# Minibinder swaps against a Pseudomonadota aldo-keto reductase

Target, an aldo-keto reductase sequence that may cover only one domain: MSSVTLSGRGTLGDRQVYRLGYGAMQLAGPGVFGPPKDPEEAVRVLQAAVEAGINHIDTSDFYGPHVTNQLIRKALHPYPDDLCIVTKVSARRDEKGNWLPAMSPAELTQAVEDNLRHLGLRYWKWLICAVC

Starting minibinder, 85 residues: VRYRRRSSRRRLDDDVDVEVRVYARPGVSARLAAAVAEAAFALAEAIEEALRGSDRPLPVVEFRALDPDGELLFHVEIVLERRPR

The predicted pose of the binder on its target:
Amino acid sequence: MSSVTLSGRGTLGDRQVYRLGYGAMQLAGPGVFGPPKDPEEAVRVLQAAVEAGINHIDTSDFYGPHVTNQLIRKALHPYPDDLCIVTKVSARRDEKGNWLPAMSPAELTQAVEDNLRHLGLRYWKWLICAVC
Amino acid sequence: VRYRRRSSRRRLDDDVDVEVRVYARPGVSARLAAAVAEAAFALAEAIEEALRGSDRPLPVVEFRALDPDGELLFHVEIVLERRPR
Repeated sequence: MSSVTLSGRGTLGDRQVYRLGYGAMQLAGPGVFGPPKDPEEAVRVLQAAVEAGINHIDTSDFYGPHVTNQLIRKALHPYPDDLCIVTKVSARRDEKGNWLPAMSPAELTQAVEDNLRHLGLRYWKWLICAVC
Repeated sequence: VRYRRRSSRRRLDDDVDVEVRVYARPGVSARLAAAVAEAAFALAEAIEEALRGSDRPLPVVEFRALDPDGELLFHVEIVLERRPR
């Protein structure tokens, strides 16, 4: 049994996952803005986490922006059936990396669509979306 | 929400130390927090192998075991540090 399973099980939405998951925010560059120094290391970290048994990843399209989701797609697509990706909406980044609210219905809809596109998903089989 | 921090350190490889910091809500048992820490060390080992040659650690943030109200039971940081010399 994978040693990640020692964390026990929890629930994300209607999905069962191991309690320890991977937080992808730090795959982006400094200030959660722009790409990492070594994108291939980011890919290897993601692959290693899933190979070790991690079955949920916390992300957002506003990390980077877009960068973190694109790295997840690069590293892991096609996704294992038991992988749960949790994303977040209600913020956006400007060209200087500032955090801005994005909470109108149109903005929230666009953020969900952007998450799906950048992760390479056509529907939410692998995705849970939270409003921050 | 206040979290209780527990940290532990291990030597992971030749020159790599790992620190696992588990921040748990009050009421989470020490046994469960220890189990999460053990899982985090296993993940740290896998990440260290993937990060050969890196000159800085990457903390890993875990979000898990949400109660029905969506509150986080644990926050976990994994810090990989390369020892000097």

The site comprised the target's N-terminal segment, a strand running from Val17 to Gly23, and a helical face bearing Val45 and Ala49. The binder met it with its first helix (Ala39, Leu43, Ile47, Leu51) and its third strand (Arg64 to Leu66). All structures and changes in binding were computed, not measured. Each candidate was compared with its parent, the best design up to that point.

## 1. A39R/L43R

A39R/L43R ranked far worse, and the parent stayed. Binder Ala39 had rested against target Val4, Leu6 and Ser7, and Leu43 against target Ala49 and Ile54. The candidate could not be placed reliably, probably because this largely nonpolar patch could not accommodate long, charged side chains.

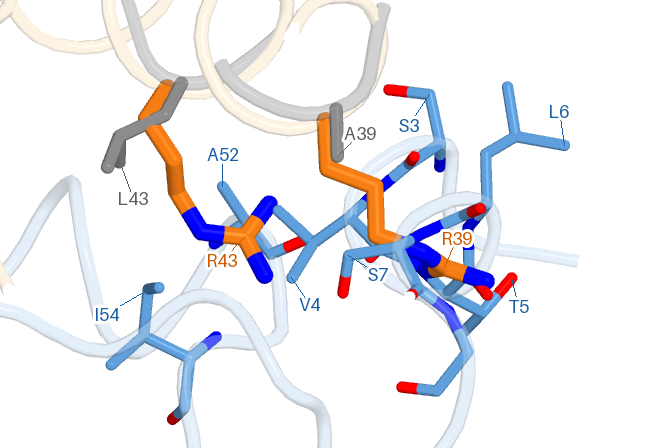
A39R/L43R overlaid on the parent's pose near target Val4, Leu6 and Ile54, with old side chains gray, new ones orange and target residues blue. Here and below, any dashes link polar atoms that lie close in one sampled model; the discussion ignores those that don't recur across predictions.

## 2. E62S/F63A

Predicted affinity rose sharply with E62S/F63A, which became the parent. Neither original residue, on the binder's third strand, had made lasting contact. Now Ser62 formed a backbone hydrogen bond with target Gly23, and Ala63 lay against target Leu20, as did binder Ala39. Smaller side chains plausibly let the strands approach and pair, though the swaps were not tested separately.

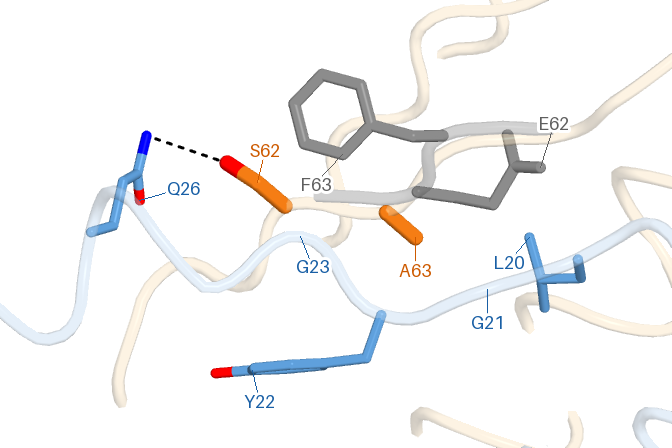
E62S/F63A beside target Leu20 to Gly23, with the old binder overlaid on the new pose.

## 3. L32Y/L43F/L66Q

L32Y/L43F/L66Q was predicted to be strongly deleterious and was dropped. On the helix, Tyr32 added a hydrogen bond to target Arg19, while Phe43 touched target Tyr22 in place of Leu20. On the strand, Gln66 bonded to the backbone of target Thr11 but gave up leucine's contacts with Leu12 and His56. Binder Ile47 also left target Val45. The new polar bonds apparently could not offset the disturbed nonpolar packing.

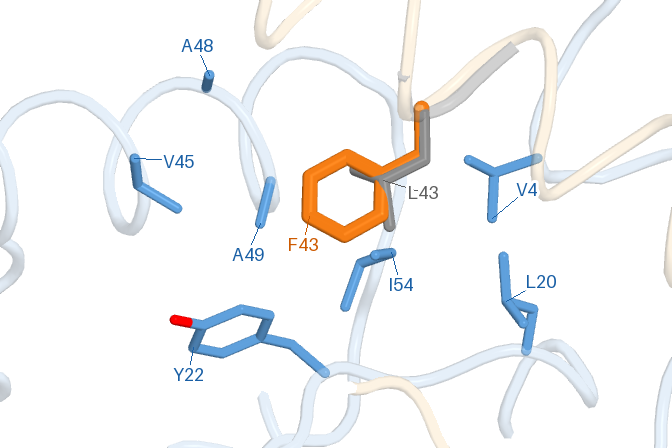
L43F among target Leu20, Tyr22, Ala49 and Ile54.

## 4. S62D/A63V

S62D/A63V ranked worse and was not kept. Binder Asp62 preserved the backbone bond to target Gly23, and Val63 added target Gly21 to its Leu20 contact. The contacts did not explain the decline, although added charge or branching may fit poorly between closely paired strands.

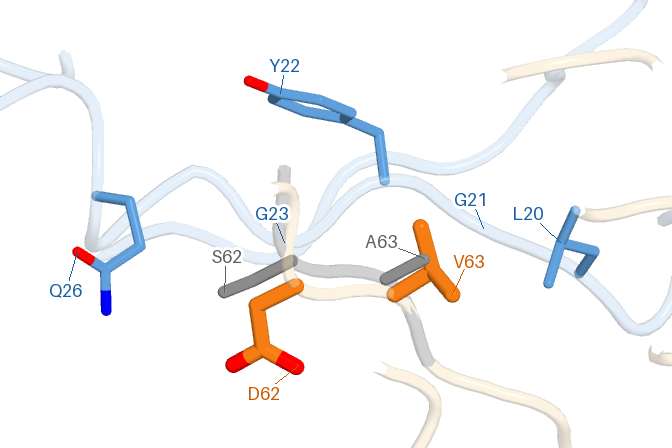
S62D/A63V alongside target Leu20, Gly21 and Gly23.

## 5. A42S/A65P

Predicted affinity fell with A42S/A65P, leaving the parent in place. Helix residue Ser42 touched target Ser2 and Ser3 just as alanine had. Binder Pro65 pressed more closely on target Arg19, but binder Arg64 lost its packing with target Asp58. Proline lacks a backbone NH and tends to distort strands, which may have contributed.

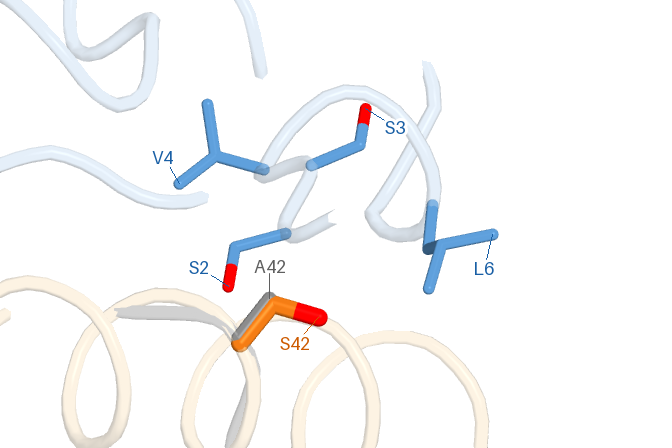
A42S next to target Ser2, Ser3 and Val4.

## 6. E38M/S62A/A65L

E38M/S62A/A65L was expected to reduce affinity and was discarded. Binder Met38 and Leu65 made firmer contact with target Leu6 and Arg19, respectively, and Ala62 retained the bond to target Gly23. However, binder Arg64 lost its backbone bond to target Gly21, and Ala39 left target Leu20. Bulk at position 65 may have loosened the strand pairing.

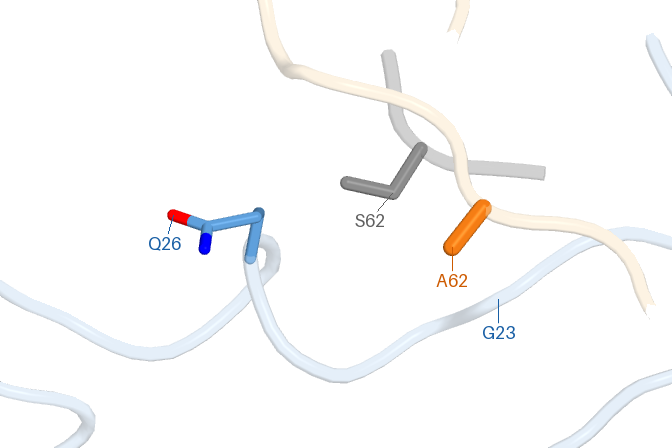
S62A near target Gly23 and Gln26.

## 7. R64H/D69S

R64H/D69S was predicted to be neutral, so the parent remained. Binder Arg64 had formed a backbone bond with target Gly21 and a salt bridge with Asp58, whereas His64 only grazed them. Loop position 69 stayed clear of the target. Either the salt bridge mattered little, or a new hydrogen bond from binder Ser54 to target Glu41 helped compensate.

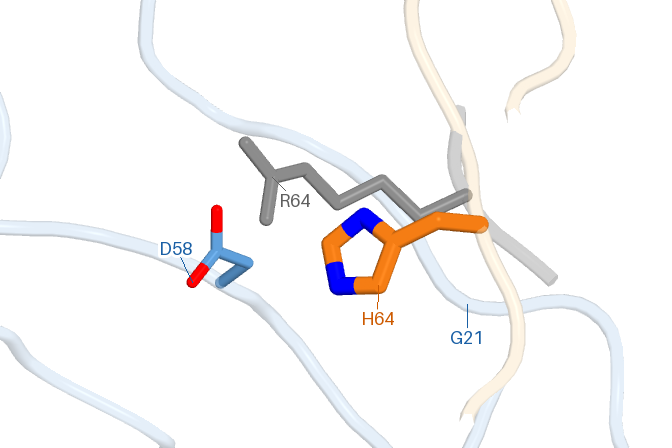
R64H near target Gly21 and Asp58.

## 8. L43P/L66G

Predicted affinity hardly moved with L43P/L66G, and neither swap was retained. Binder Pro43 still touched target Leu20 and Ile54, exchanging Ala49 for Val4. Gly66 lost leucine's packing and bonded to the backbone of target Thr11 instead of Arg19. Proline and glycine often weaken helices and strands, but new bonds from binder Arg10 and Glu38 to target Ser2 may have balanced the cost.

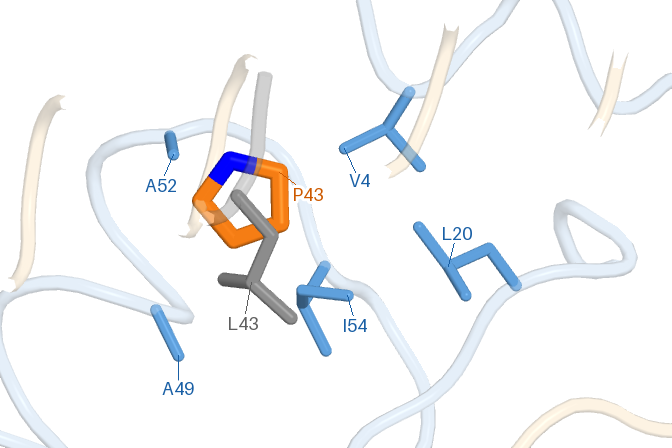
L43P among target Val4, Leu20 and Ile54.

## 9. A42G/R64Q

A42G/R64Q ranked better and was carried forward. Binder Gly42 largely withdrew from target Ser2 and Ser3, while Glu38 settled against target Leu6. Gln64 kept the backbone bond to target Gly21 and contact with Asp58, without the salt bridge. As in candidate 7, that charge pair seemed dispensable. Removing the methyl group at 42 may have made room for the target's N-terminus.

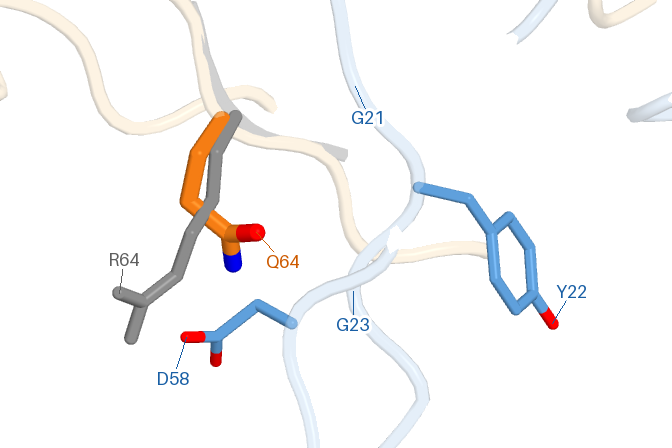
A42G/R64Q, shown at position 64 beside target Gly21, Tyr22 and Asp58.

## 10. A35R/L66I/P68A

A35R/L66I/P68A was expected to enhance affinity and became the parent. Where alanine had made only glancing contact, helix residue Arg35 bonded to the backbone of target Leu6, despite the nearby like charge of target Arg19. Binder Ile66 kept target Leu12 and the backbone bond to Arg19, trading His56 for packing on Gly10 and Arg19. Loop residue Ala68 gained a backbone bond with target Thr11, perhaps using the NH that proline lacked. Any of these swaps could have contributed.

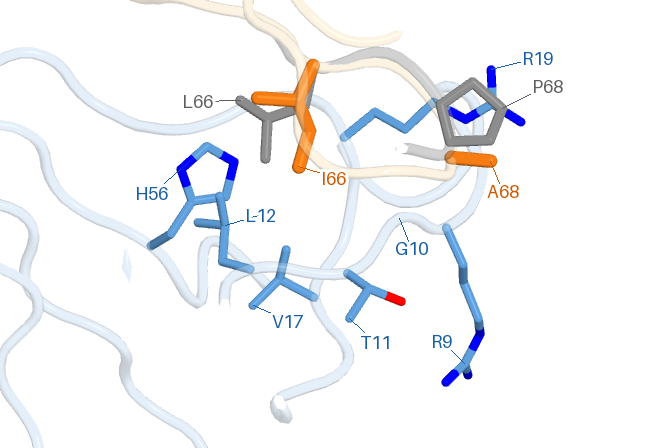
L66I/P68A beside target Gly10, Thr11, Leu12 and Arg19.

## 11. F41T/I47V/A50V

Predicted affinity dropped steeply with the helix swaps F41T/I47V/A50V, which were rejected. Val47 still touched target Val45, and Val50 fitted more closely against target Arg44 and Ala48. Thr41 lost a marginal contact with target Ser2, and binder Arg10 and Glu38 lost their bonds to it. All the new residues were beta-branched, so a destabilized helix was a plausible cause.

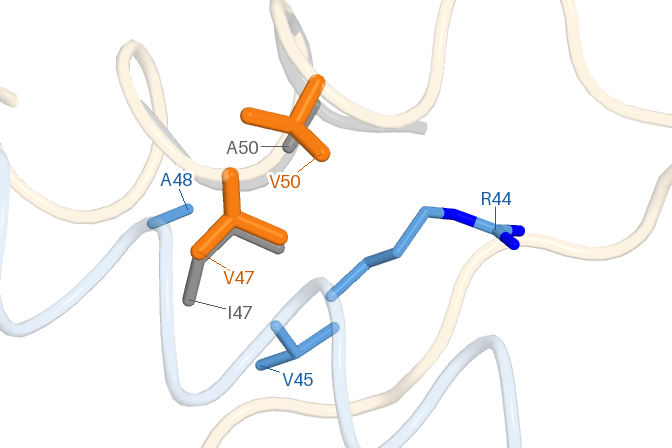
I47V/A50V facing target Arg44, Val45 and Ala48.

## 12. A40V/F41Q/I66F

A40V/F41Q/I66F ranked far worse and was set aside, with no dependable complex to inspect. In the parent, helix residues Ala40 and Phe41 had only brushed the target, while Ile66 nestled against target Gly10, Leu12 and Arg19. A ring at 66 may have crowded that spot, or the helix swaps may have upset the binder's fold.

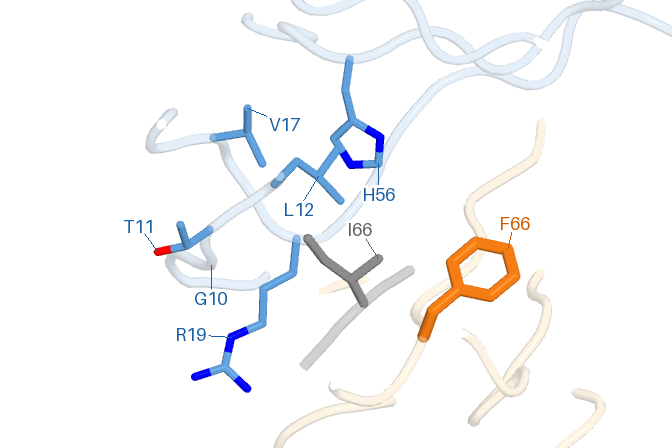
I66F overlaid on the parent's pose near target Gly10, Leu12 and Arg19.

## 13. R35M/A40M

R35M/A40M was predicted to be strongly deleterious, so the parent stood. Binder Met35 could not reproduce arginine's bond to the backbone of target Leu6. Met40 reached further onto target Leu20, but binder Ala39 and Ala65 lost contact with it, and Gln64 lost a bond to target Gly21. The longer side chain at 40 may have displaced its neighbors.

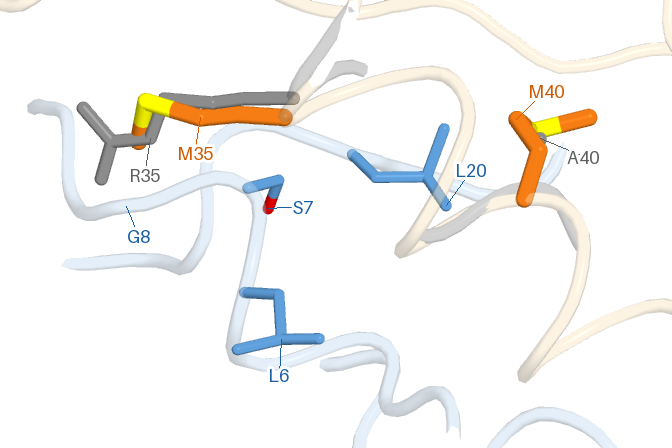
R35M/A40M near target Leu6, Ser7 and Leu20.

## 14. A39F/E45V

A39F/E45V was expected to reduce affinity greatly and was not adopted. No reliable binding arrangement emerged. Binder Ala39 had sat among target Val4, Ser7 and Leu20, whereas Glu45 only skimmed target Ser2. Together with candidate 1, this suggested little room at 39 for either charged or nonpolar bulk, although neither swap there was isolated.

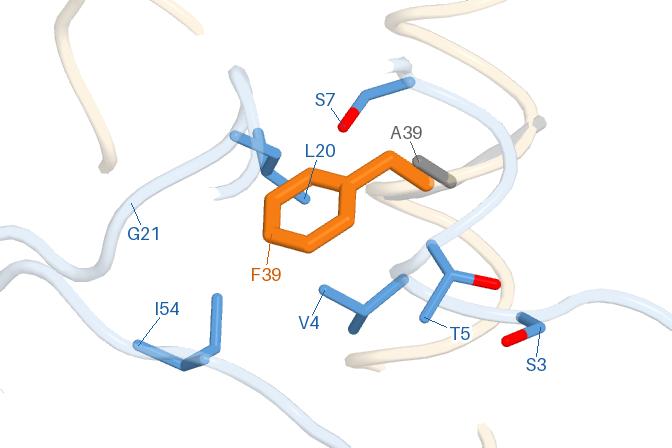
A39F overlaid on the parent's pose among target Val4, Ser7 and Leu20.

## 15. V60T/D69N

The loop swaps V60T/D69N ranked level with the parent, which was retained. Binder Thr60 moved closer to target Gln26, and Ser62 gained a hydrogen bond to it. Asn69, like aspartate, scarcely reached target Thr11. Polar contacts at this edge probably offered little over contact with water.

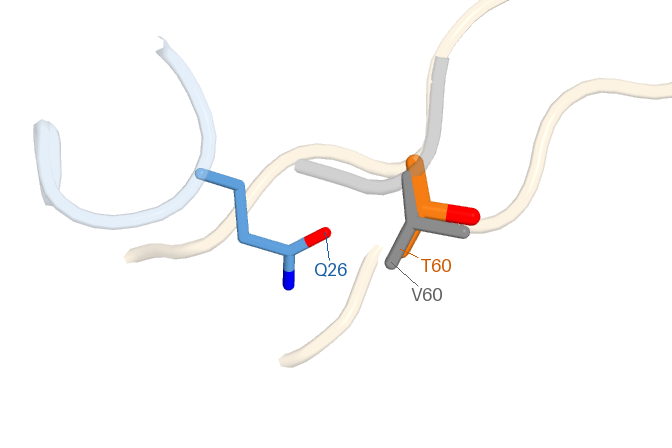
V60T beside target Gln26.

## 16. E38I/E45M

Predicted affinity fell with the helix swaps E38I/E45M, and they were dropped. Ile38 kept contact with target Leu6 and made a backbone bond with Ser3, but lost glutamate's bond to Ser2. Binder Arg10 also let go of target Ser2, and Met45 found no partner. The target's N-terminus seemed to suit polar neighbors better.

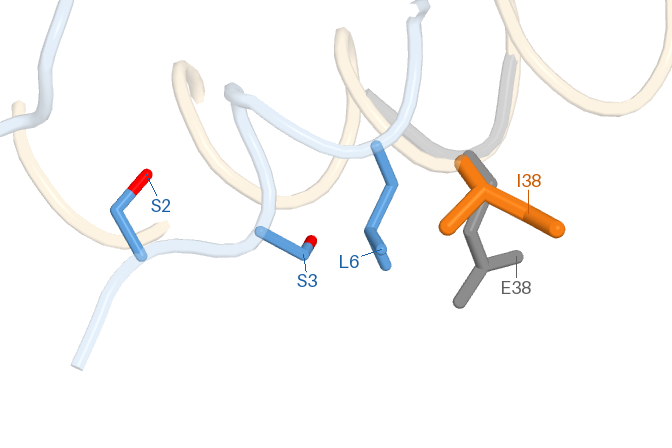
E38I near target Ser2, Ser3 and Leu6.

## 17. R10Y/R35S

R10Y/R35S ranked worse and was not kept. Tyr10, on the binder's first strand, lost arginine's bond to target Ser2, and binder Glu38 lost its hold there too. Ser35 appeared too short to bond to the backbone of target Leu6. As in candidate 13, this suggested that arginine's reach and hydrogen bonding at 35 were useful.

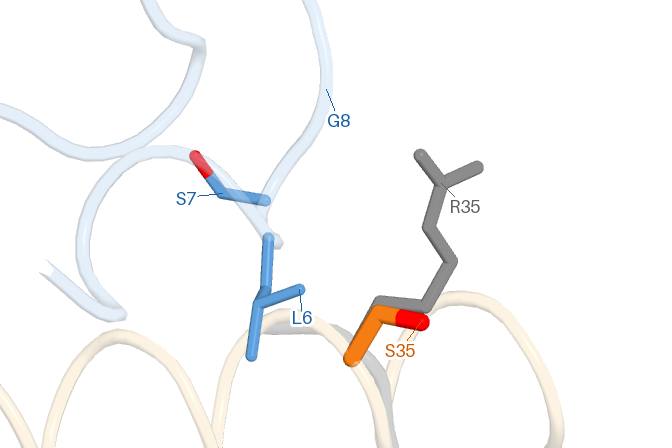
R35S near target Leu6, Ser7 and Gly8.

## Overall best design

Candidate 10 ranked best, far above the start and with a confidently predicted interface. It carried A35R/A42G/E62S/F63A/R64Q/L66I/P68A.

Final sequence: VRYRRRSSRRRLDDDVDVEVRVYARPGVSARLAARVAEAAFGLAEAIEEALRGSDRPLPVVSAQAIDADGELLFHVEIVLERRPR

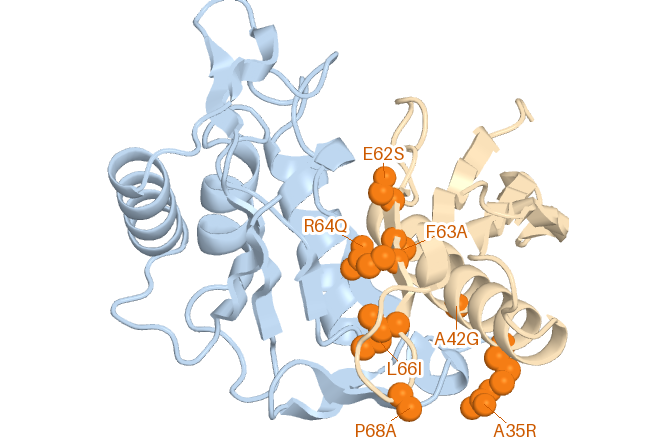
The final complex, with the target pale blue, the binder pale orange and side chains that differ from the start as orange spheres.

## What the target wants from a binder

The predictions favored backbone pairing from binder positions 62, 64 and 66 to target Gly23, Gly21 and Arg19, extended by Ala68 and Gly70 to target Thr11. Small residues suited 62, 63 and 65, glutamine served at 64 without a salt bridge, and isoleucine fitted at 66.

On the helix, they favored alanine at 39 and 40 and glycine at 42. Aliphatic Leu43, Ile47 and Leu51 covered the target patch around Leu20, Val45, Ala49 and Ile54. Polar Arg10, Arg35 and Glu38 held the target's N-terminal segment.

The predictions disfavored bulk at 39, 40, 63 and 65, arginine or phenylalanine at 43, proline at 65, glutamine or phenylalanine at 66, and added beta-branching in the helix. Because every candidate combined swaps, these preferences remained inferences about individual positions.